# Side-chain changes in a minibinder against Giardia adenylate kinase

Target, adenylate kinase/UMP-CMP kinase from Giardia intestinalis: MKVIVFLLGGPGAGKSTQADLLAKHPKVACVGAGDCLRAEMNRAGSEHAAYIKECIANGVIVDGMITAALLHDFCVTSNKEVIIIDGFPRSVNNYNCFLKIFGETPHIMLTLSCSEETLRNRIRQRILSKSTRIDDNEETLMKRIAIYNSETQEIYRELDRKGMRINVEATNNIEETHQRILNKLALYFE

Starting binder, 64 residues: MSERLEEILSYMDPDEQKFMRLMLEQFKKSGYDEKKVYSFFKQFMNDDELDILYIMADILEEER

Computed backbone of the complex, before any changes:
């Protein structure tokens, strides 16, 4: 019986960095929903590869049942006690697909958020660190954050209602943010 | 594809470049409408990849 933790975070929240750090813990494996789909698309003998490639060619969202099945396969084959599912679910439909495939609820959803100031600073640092000049477009990046929030609002509220979501506010200090996450997940590492 | 976009792509390995080009093609097909394709992008990409794609999508839209 494995501990299942959903990990979500909007643009600029640093979710990938924190997922990588969590994956270093001896009891933890991380699996990205997107990584699963891209790996399956390229896997020899995959019964889903042609469908996923067709979805990409047509700009169509992959059936969440397939994504949930791939995540389940990862969880069943992993030797780790705690599985961090990165970037899934992002909708109530995704969550329902998870429930159908796994036949159980997750232990918790951990969401990363950033203050507007932290997000603006991270965006500036990323732009300034490129070797080419990329035009500053903070307004467009804020619109993308708004889209993320509008699309995840329903699943966040649903899991809040069930007492199944914990939020961590990310700071500009990666290690501090990591410790905040570990403190929230400490119960599951025992 | 413009010189700016090709420079950003040059930091990626060939498989990642191919994948990013497919994503930018879907952005163009949407009529440069990020809202229409956001959920599609998010299903395949982690935060770092998405942040780079957003920068590239902005450049692509600016240069259309």

At the outset, binder helices 2 and 3 met a largely nonpolar patch around target L37, I56 and V60–V62. Helices 3 and 4 also faced charged side chains, including target R38, R90, R144 and E151. All structures and binding effects described here come from computation, not measurement.

Each design was made from, and compared with, the best so far, called the template. Residues belong to the binder unless marked as the target's.

## 1. Q26R, F44M, M45Y

Q26 hydrogen-bonded to the target backbone at I56, A57 and G59. F44 lay against target L37, R38, I56 and V62, while M45 made no lasting contact.

With these changes applied, binding was predicted to weaken greatly. No reliable complex emerged, so the cause could not be traced, although two well-connected side chains had been replaced at once.

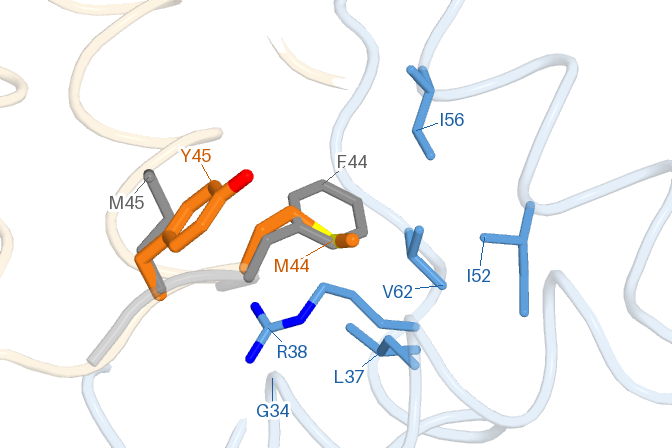
F44M and M45Y near target L37, R38, I56 and V62, with old side chains gray, new ones orange and target residues blue. Throughout, dashed lines are the polar contacts of just the one model drawn; a bond that most other predictions lack is treated as absent in the text.

## 2. F40Y, D58H

F40 rested on target I56, G59 and V60, and D58 grazed target T140 and R144.

Carrying these changes, the binder was expected to attach less firmly. Its placement was uncertain, leaving open whether the added hydroxyl at position 40 or the lost acid at 58 mattered.

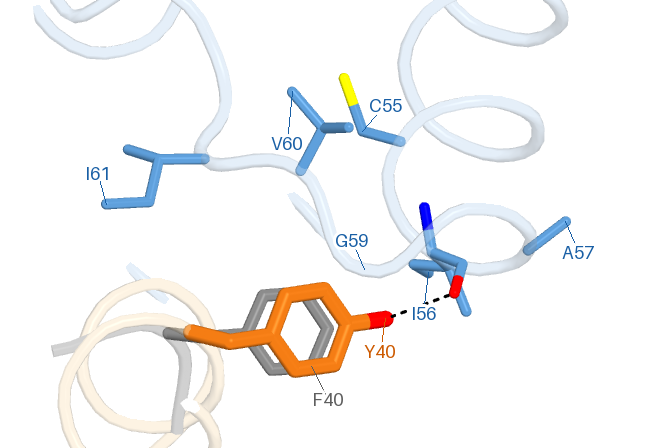
F40Y beside target I56, G59 and V60.

## 3. F19L, M45L, Y54F

F19 leaned on target R38 and Y54 on target R144. The loop residue M45 had no consistent partner.

Put simply, the modelled binder stuck more tightly, and it became the template. L19 reached target I56 as well as R38, L45 brushed target R38, and F54 stayed on target R144. F44 gained target I52, while Q26 exchanged its hydrogen bond to target I56 for packing on target N58. Closer nonpolar packing may explain the gain, but no change was tested alone.

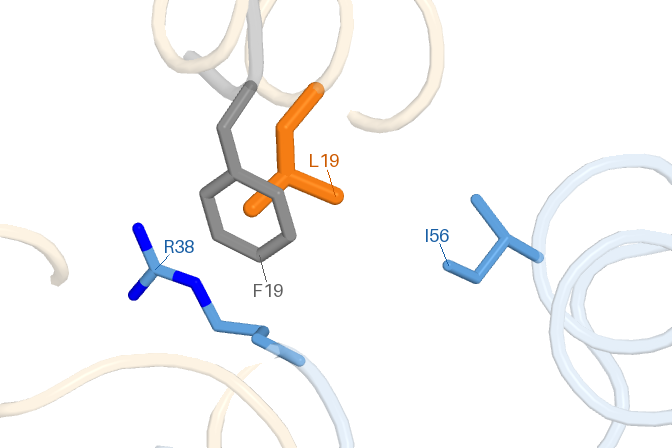
F19L with target R38 and I56.

## 4. K42E

K42, in helix 3, lay against target R90, placing like charges close together.

The predicted effect was an increase in binding, and K42E was carried forward. E42 kept the packing and formed a salt bridge and a backbone hydrogen bond with target R90. Because this change stood alone, the gain was its own, most likely from turning repulsion into attraction.

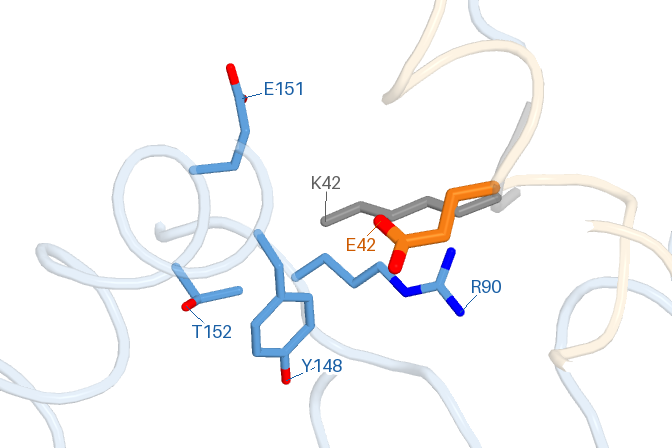
K42E with target R90, Y148 and E151.

## 5. Q43N

Q43 fitted against target L37, I61 and V62 and hydrogen-bonded to the backbone of that valine.

The computed binding outlook was strongly negative. N43 lost the hydrogen bond and only skimmed target A33, G34 and L37. Asparagine retains the amide but is one methylene shorter, which suggests that the amide needed glutamine's reach to meet the target backbone.

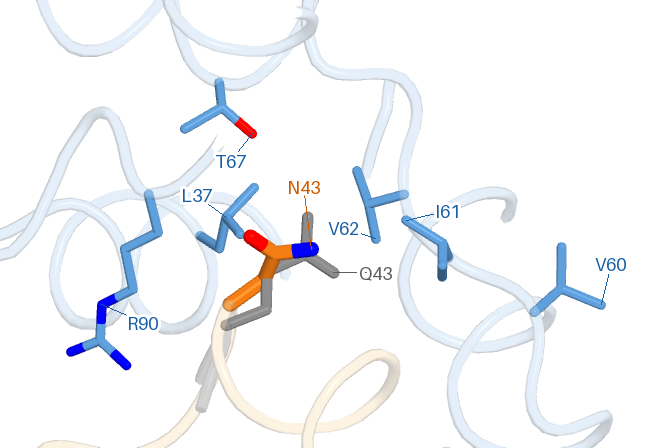
Q43N among target L37, V60, I61 and V62.

## 6. D15E, E34L, F41V

In the template, E34 formed a salt bridge with target K143. Neither D15 nor F41 touched the target consistently.

There was reason to expect stronger binding, and all three changes entered the template. E15 lightly touched target N42, L34 grazed target K143 and I147, and V41 remained out of contact. Elsewhere, I8 settled on target I134 and F54 on target I147, while Q43 left target L37. The added nonpolar contacts may have outweighed the lost salt bridge.

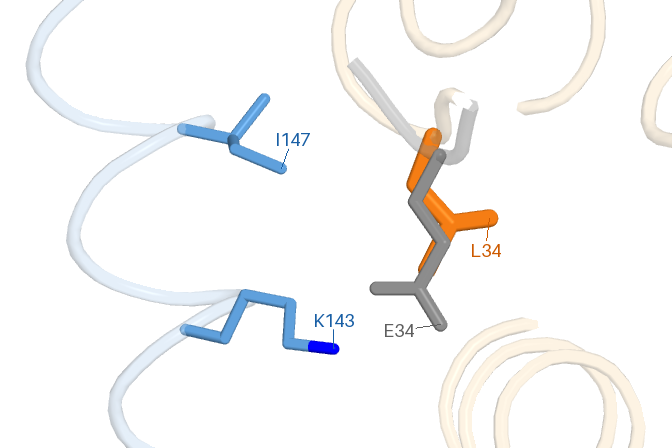
E34L near target K143 and I147.

## 7. L22I, Q26R, Y38V

L22 sat on target I56, and Q26 hydrogen-bonded to the target backbone at A57 and G59. Y38 spanned target I147, Y148 and E151.

When these changes were applied, predicted binding weakened sharply. The binder shifted: I22 stayed on target I56, R26 bonded to the backbone of target N58 instead, and V38 retained only target Y148. S39 lost its hydrogen bond to target E151, and D47 its bonds to target R144. The altered backbone bonding, the shift, or both may have been responsible.

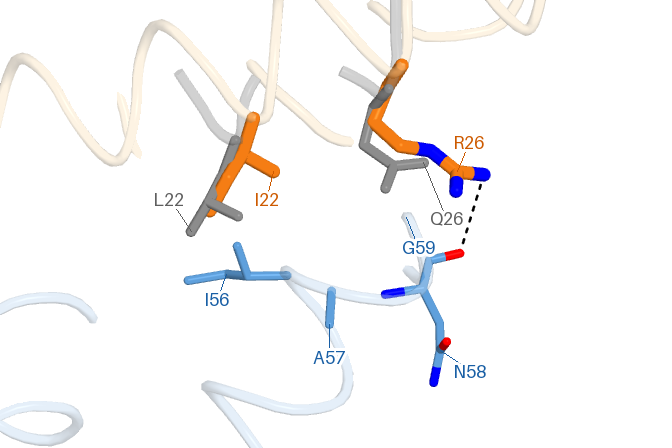
Q26R and L22I along target I56, A57, N58 and G59.

## 8. K29Q, D47M

K29 only brushed target A57. D47, in helix 4, formed salt bridges with target K15 and R144 and a backbone hydrogen bond with the latter.

The resulting binder was predicted to attach far less firmly and could not be placed reliably. Removing an acid from between basic residues seemed the likelier cause, though it was not isolated.

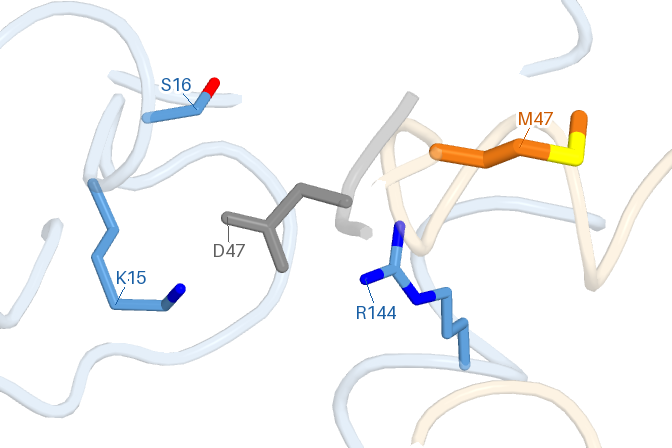
D47M, laid onto the template's pose, with target K15, S16 and R144.

## 9. E15M, L22M, I55V

E15 was in marginal contact with target N42, L22 lay on target I56, and I55 on target D135.

In short, the modelled binder stuck about as tightly as before, and the template was retained. M15 remained marginal, and M22 extended to target A57. V55 only grazed target I134 and T140, and I8 left target I134. Small gains and losses may have cancelled.

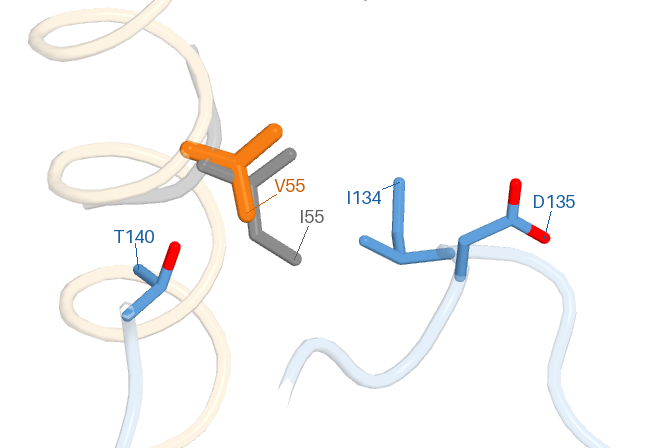
I55V near target I134, D135 and T140.

## 10. F40T, D58N

F40 covered target I56, G59 and V60. D58 had a hydrogen bond to target T140 and a salt bridge to target K143.

The computed effect was a decrease in binding. T40 touched target G59, V60 and I61 but no longer I56. N58 hydrogen-bonded to target T140 and K143 without the charge pairing. Either loss could have contributed, though a small polar side chain seemed a poor substitute for a ring on this nonpolar surface.

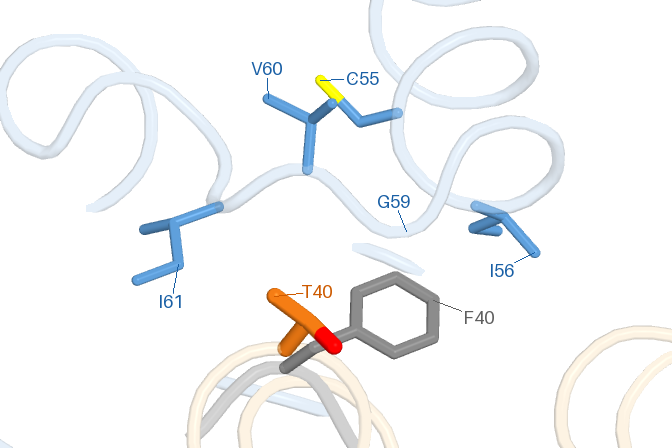
F40T beside target I56, G59, V60 and I61.

## 11. Q26N, E42R, E49Q

Q26 bonded to the target backbone at A57 and G59. E42 and E49 formed salt bridges with target R90 and R38, respectively.

The predicted outlook for binding was much poorer. N26 still found backbone partners, at target I56 and G59, but R42 restored a like charge beside target R90. Q49 scarcely touched target R38, which also lost its packing with L19 and F44. Given design 4, the lost charge pairing was a plausible cause.

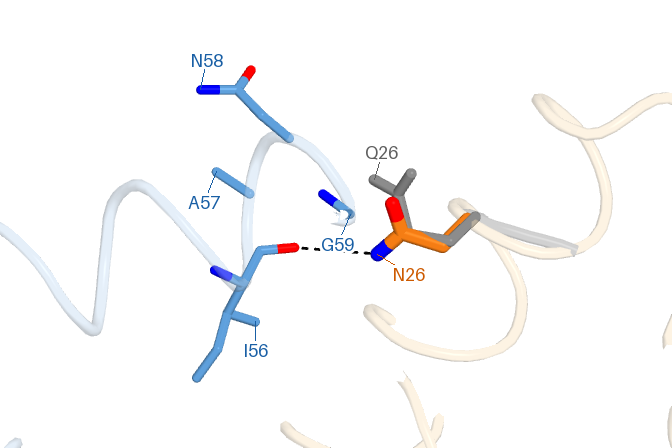
Q26N with target I56, A57, N58 and G59.

## 12. E15D, Q43L, F54L

E15 skimmed target N42, and F54 lay on target R144 and I147. Q43 contacted target I61 and V62, including the backbone of V62.

There was reason to expect far weaker binding, and no dependable pose was obtained. Leucine's side chain cannot hydrogen-bond, so Q43L was a suspect in light of design 5, although losing the ring at position 54 may also have mattered.

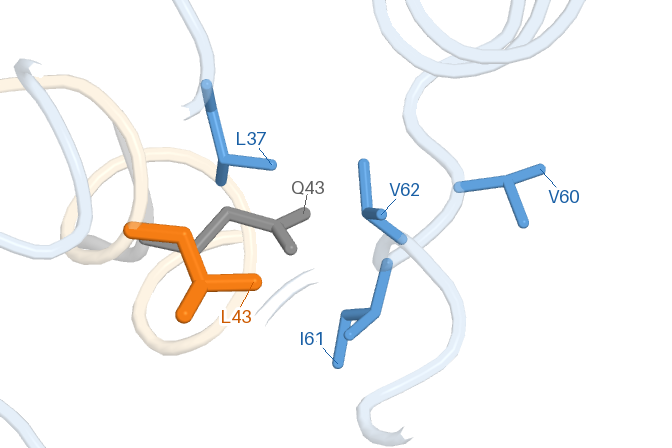
Q43L among target L37, V60, I61 and V62.

## 13. L22A, E62K

L22, in helix 2, rested on target I56, whereas E62, in helix 4, had no regular target contact.

With this pair applied, binding was predicted to strengthen, and the design became the template. A22 only grazed target I56, and K62 stayed out of contact. Q26 lost its hydrogen bond to target G59, and D58 its bonds to target T140 and K143. The contacts did not explain the improvement.

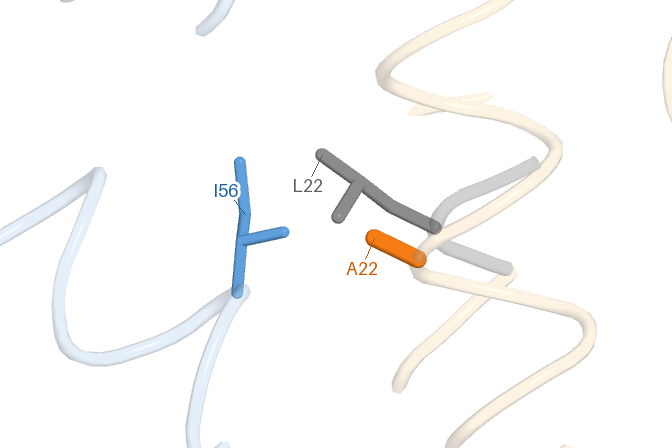
L22A beside target I56.

## 14. Q43F, F44Y, L50F

Q43 lay against target L37, I61 and V62, with its hydrogen bond to the V62 backbone. F44 nestled among target L37, R38, I52, I56 and V62, and L50 touched target R144.

Bearing these changes, the binder was expected to attach much less firmly. F43 reached target T67 but lost the hydrogen bond. Y44 bonded to the target backbone at V60 and V62 but no longer packed on target R38 or I52, and F50 lay on target P11 and Y148. The binder shifted, perhaps to accommodate the bulk, and Y38 left target I147 and E151.

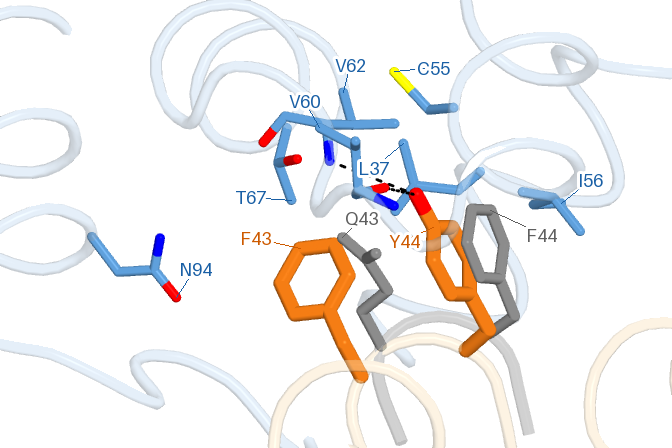
F44Y and Q43F with target L37, I56, V60, V62 and T67.

## 15. F40H, L50M, I55L

F40 lay over target I56, G59 and V60, L50 on target R144, and I55 along target I134–D136.

Put plainly, the modelled binder stuck less tightly. H40 kept target I56 and G59 but replaced packing on target V60 with a hydrogen bond to its backbone. M50 stayed on target R144, L55 retained only target I134, and R4 lost its salt bridge to target D135. A more polar ring and a looser hold on that target loop may both have contributed.

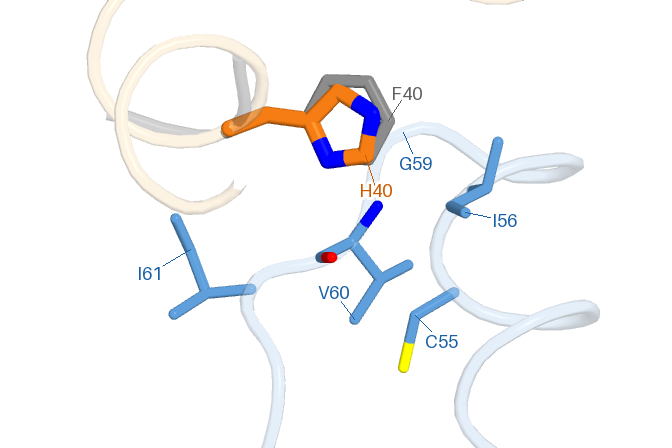
F40H beside target I56, G59 and V60.

## 16. A22Q, Q26L, D48F

A22 brushed target I56, and D48 had no stable partner. Q26 hydrogen-bonded to the backbone of target A57 and rested on target G59.

The predicted effect was a large decrease in binding. Q22 lay on target I56, and F48 grazed target R133. L26 kept target G59 but lost the hydrogen bond, a plausible cost that could not be separated from the other changes.

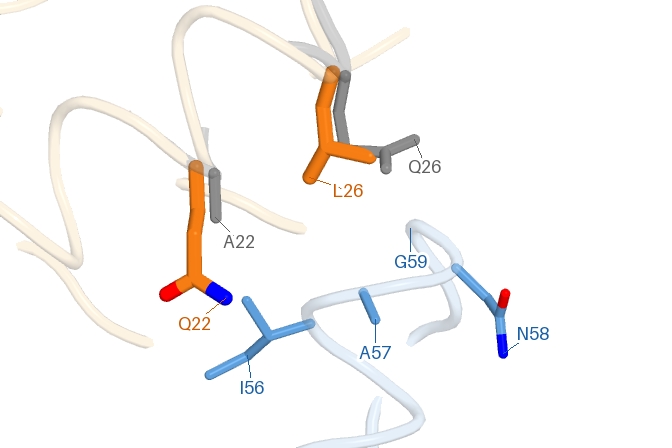
Q26L and A22Q along target I56, A57, N58 and G59.

## 17. R4N, Y38I, D51Y

R4 and D51 formed salt bridges with target D135 and R144, respectively. Y38 covered target I147, Y148 and E151.

The computed binding outlook was roughly neutral, and the template was retained. N4 only brushed target R133, and I38 kept just target Y148. The binder shifted, losing the bonds from S39 to target E151 and from D47 to target R144, as in design 7. Here, however, Y51 fitted among target I123, R126, L141 and I145, which may have offset those losses.

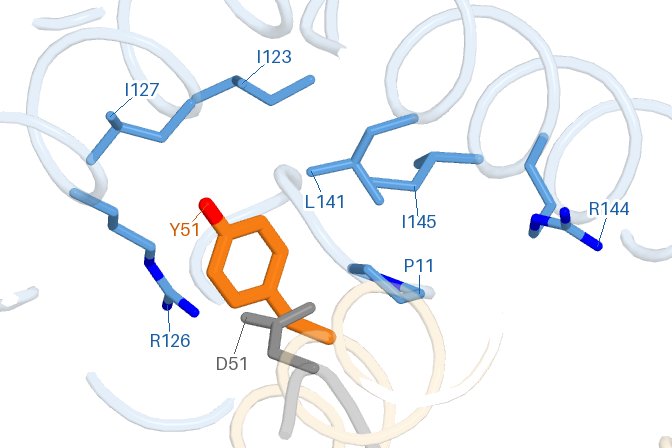
D51Y among target I123, R126, L141, R144 and I145.

## The best design and the target's preferences

Design 13 was the best overall: MSERLEEILSYMDPEEQKLMRAMLEQFKKSGYDLKKVYSFVEQFLNDDELDILFIMADILEKER

It carried D15E, F19L, L22A, E34L, F41V, K42E, M45L, Y54F and E62K. Its interface was modelled with confidence, and its predicted binding far exceeded that of the starting binder.

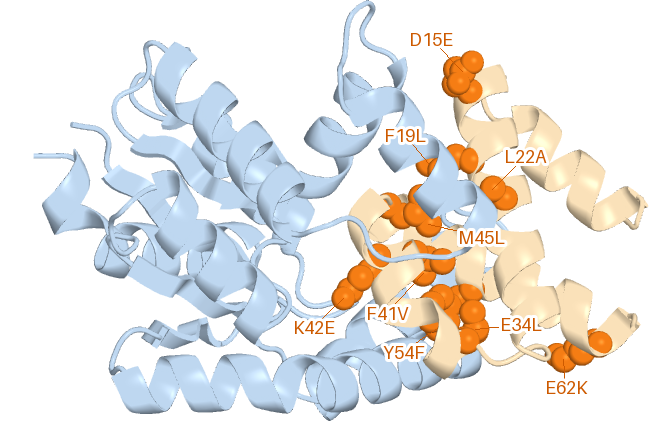
The final complex, with the target pale blue, the binder pale orange and side chains that differ from the start as orange spheres.

The predictions favored nonpolar rings at binder positions 40 and 44, covering the patch around target L37, I56 and V60–V62, with L19 alongside. They also favored glutamines at 43 and 26, whose amides reached the target backbone. Every design replacing one of these rings or glutamines fared worse, although only Q43N was tested alone.

Acids suited the target's basic residues. The clearest case was E42 opposite target R90, while the final interface also paired E49 with target R38, D47 with target K15 and R144, and D51 with target R144. Y38, F54 and I55 supplied packing around target I147 and I134, although a design replacing both Y38 and D51 held level. Position 22 did not need a large side chain.

The predictions argued against a positive charge at 42, shorter or nonpolar side chains at 43 and 26, and more polar replacements at 40.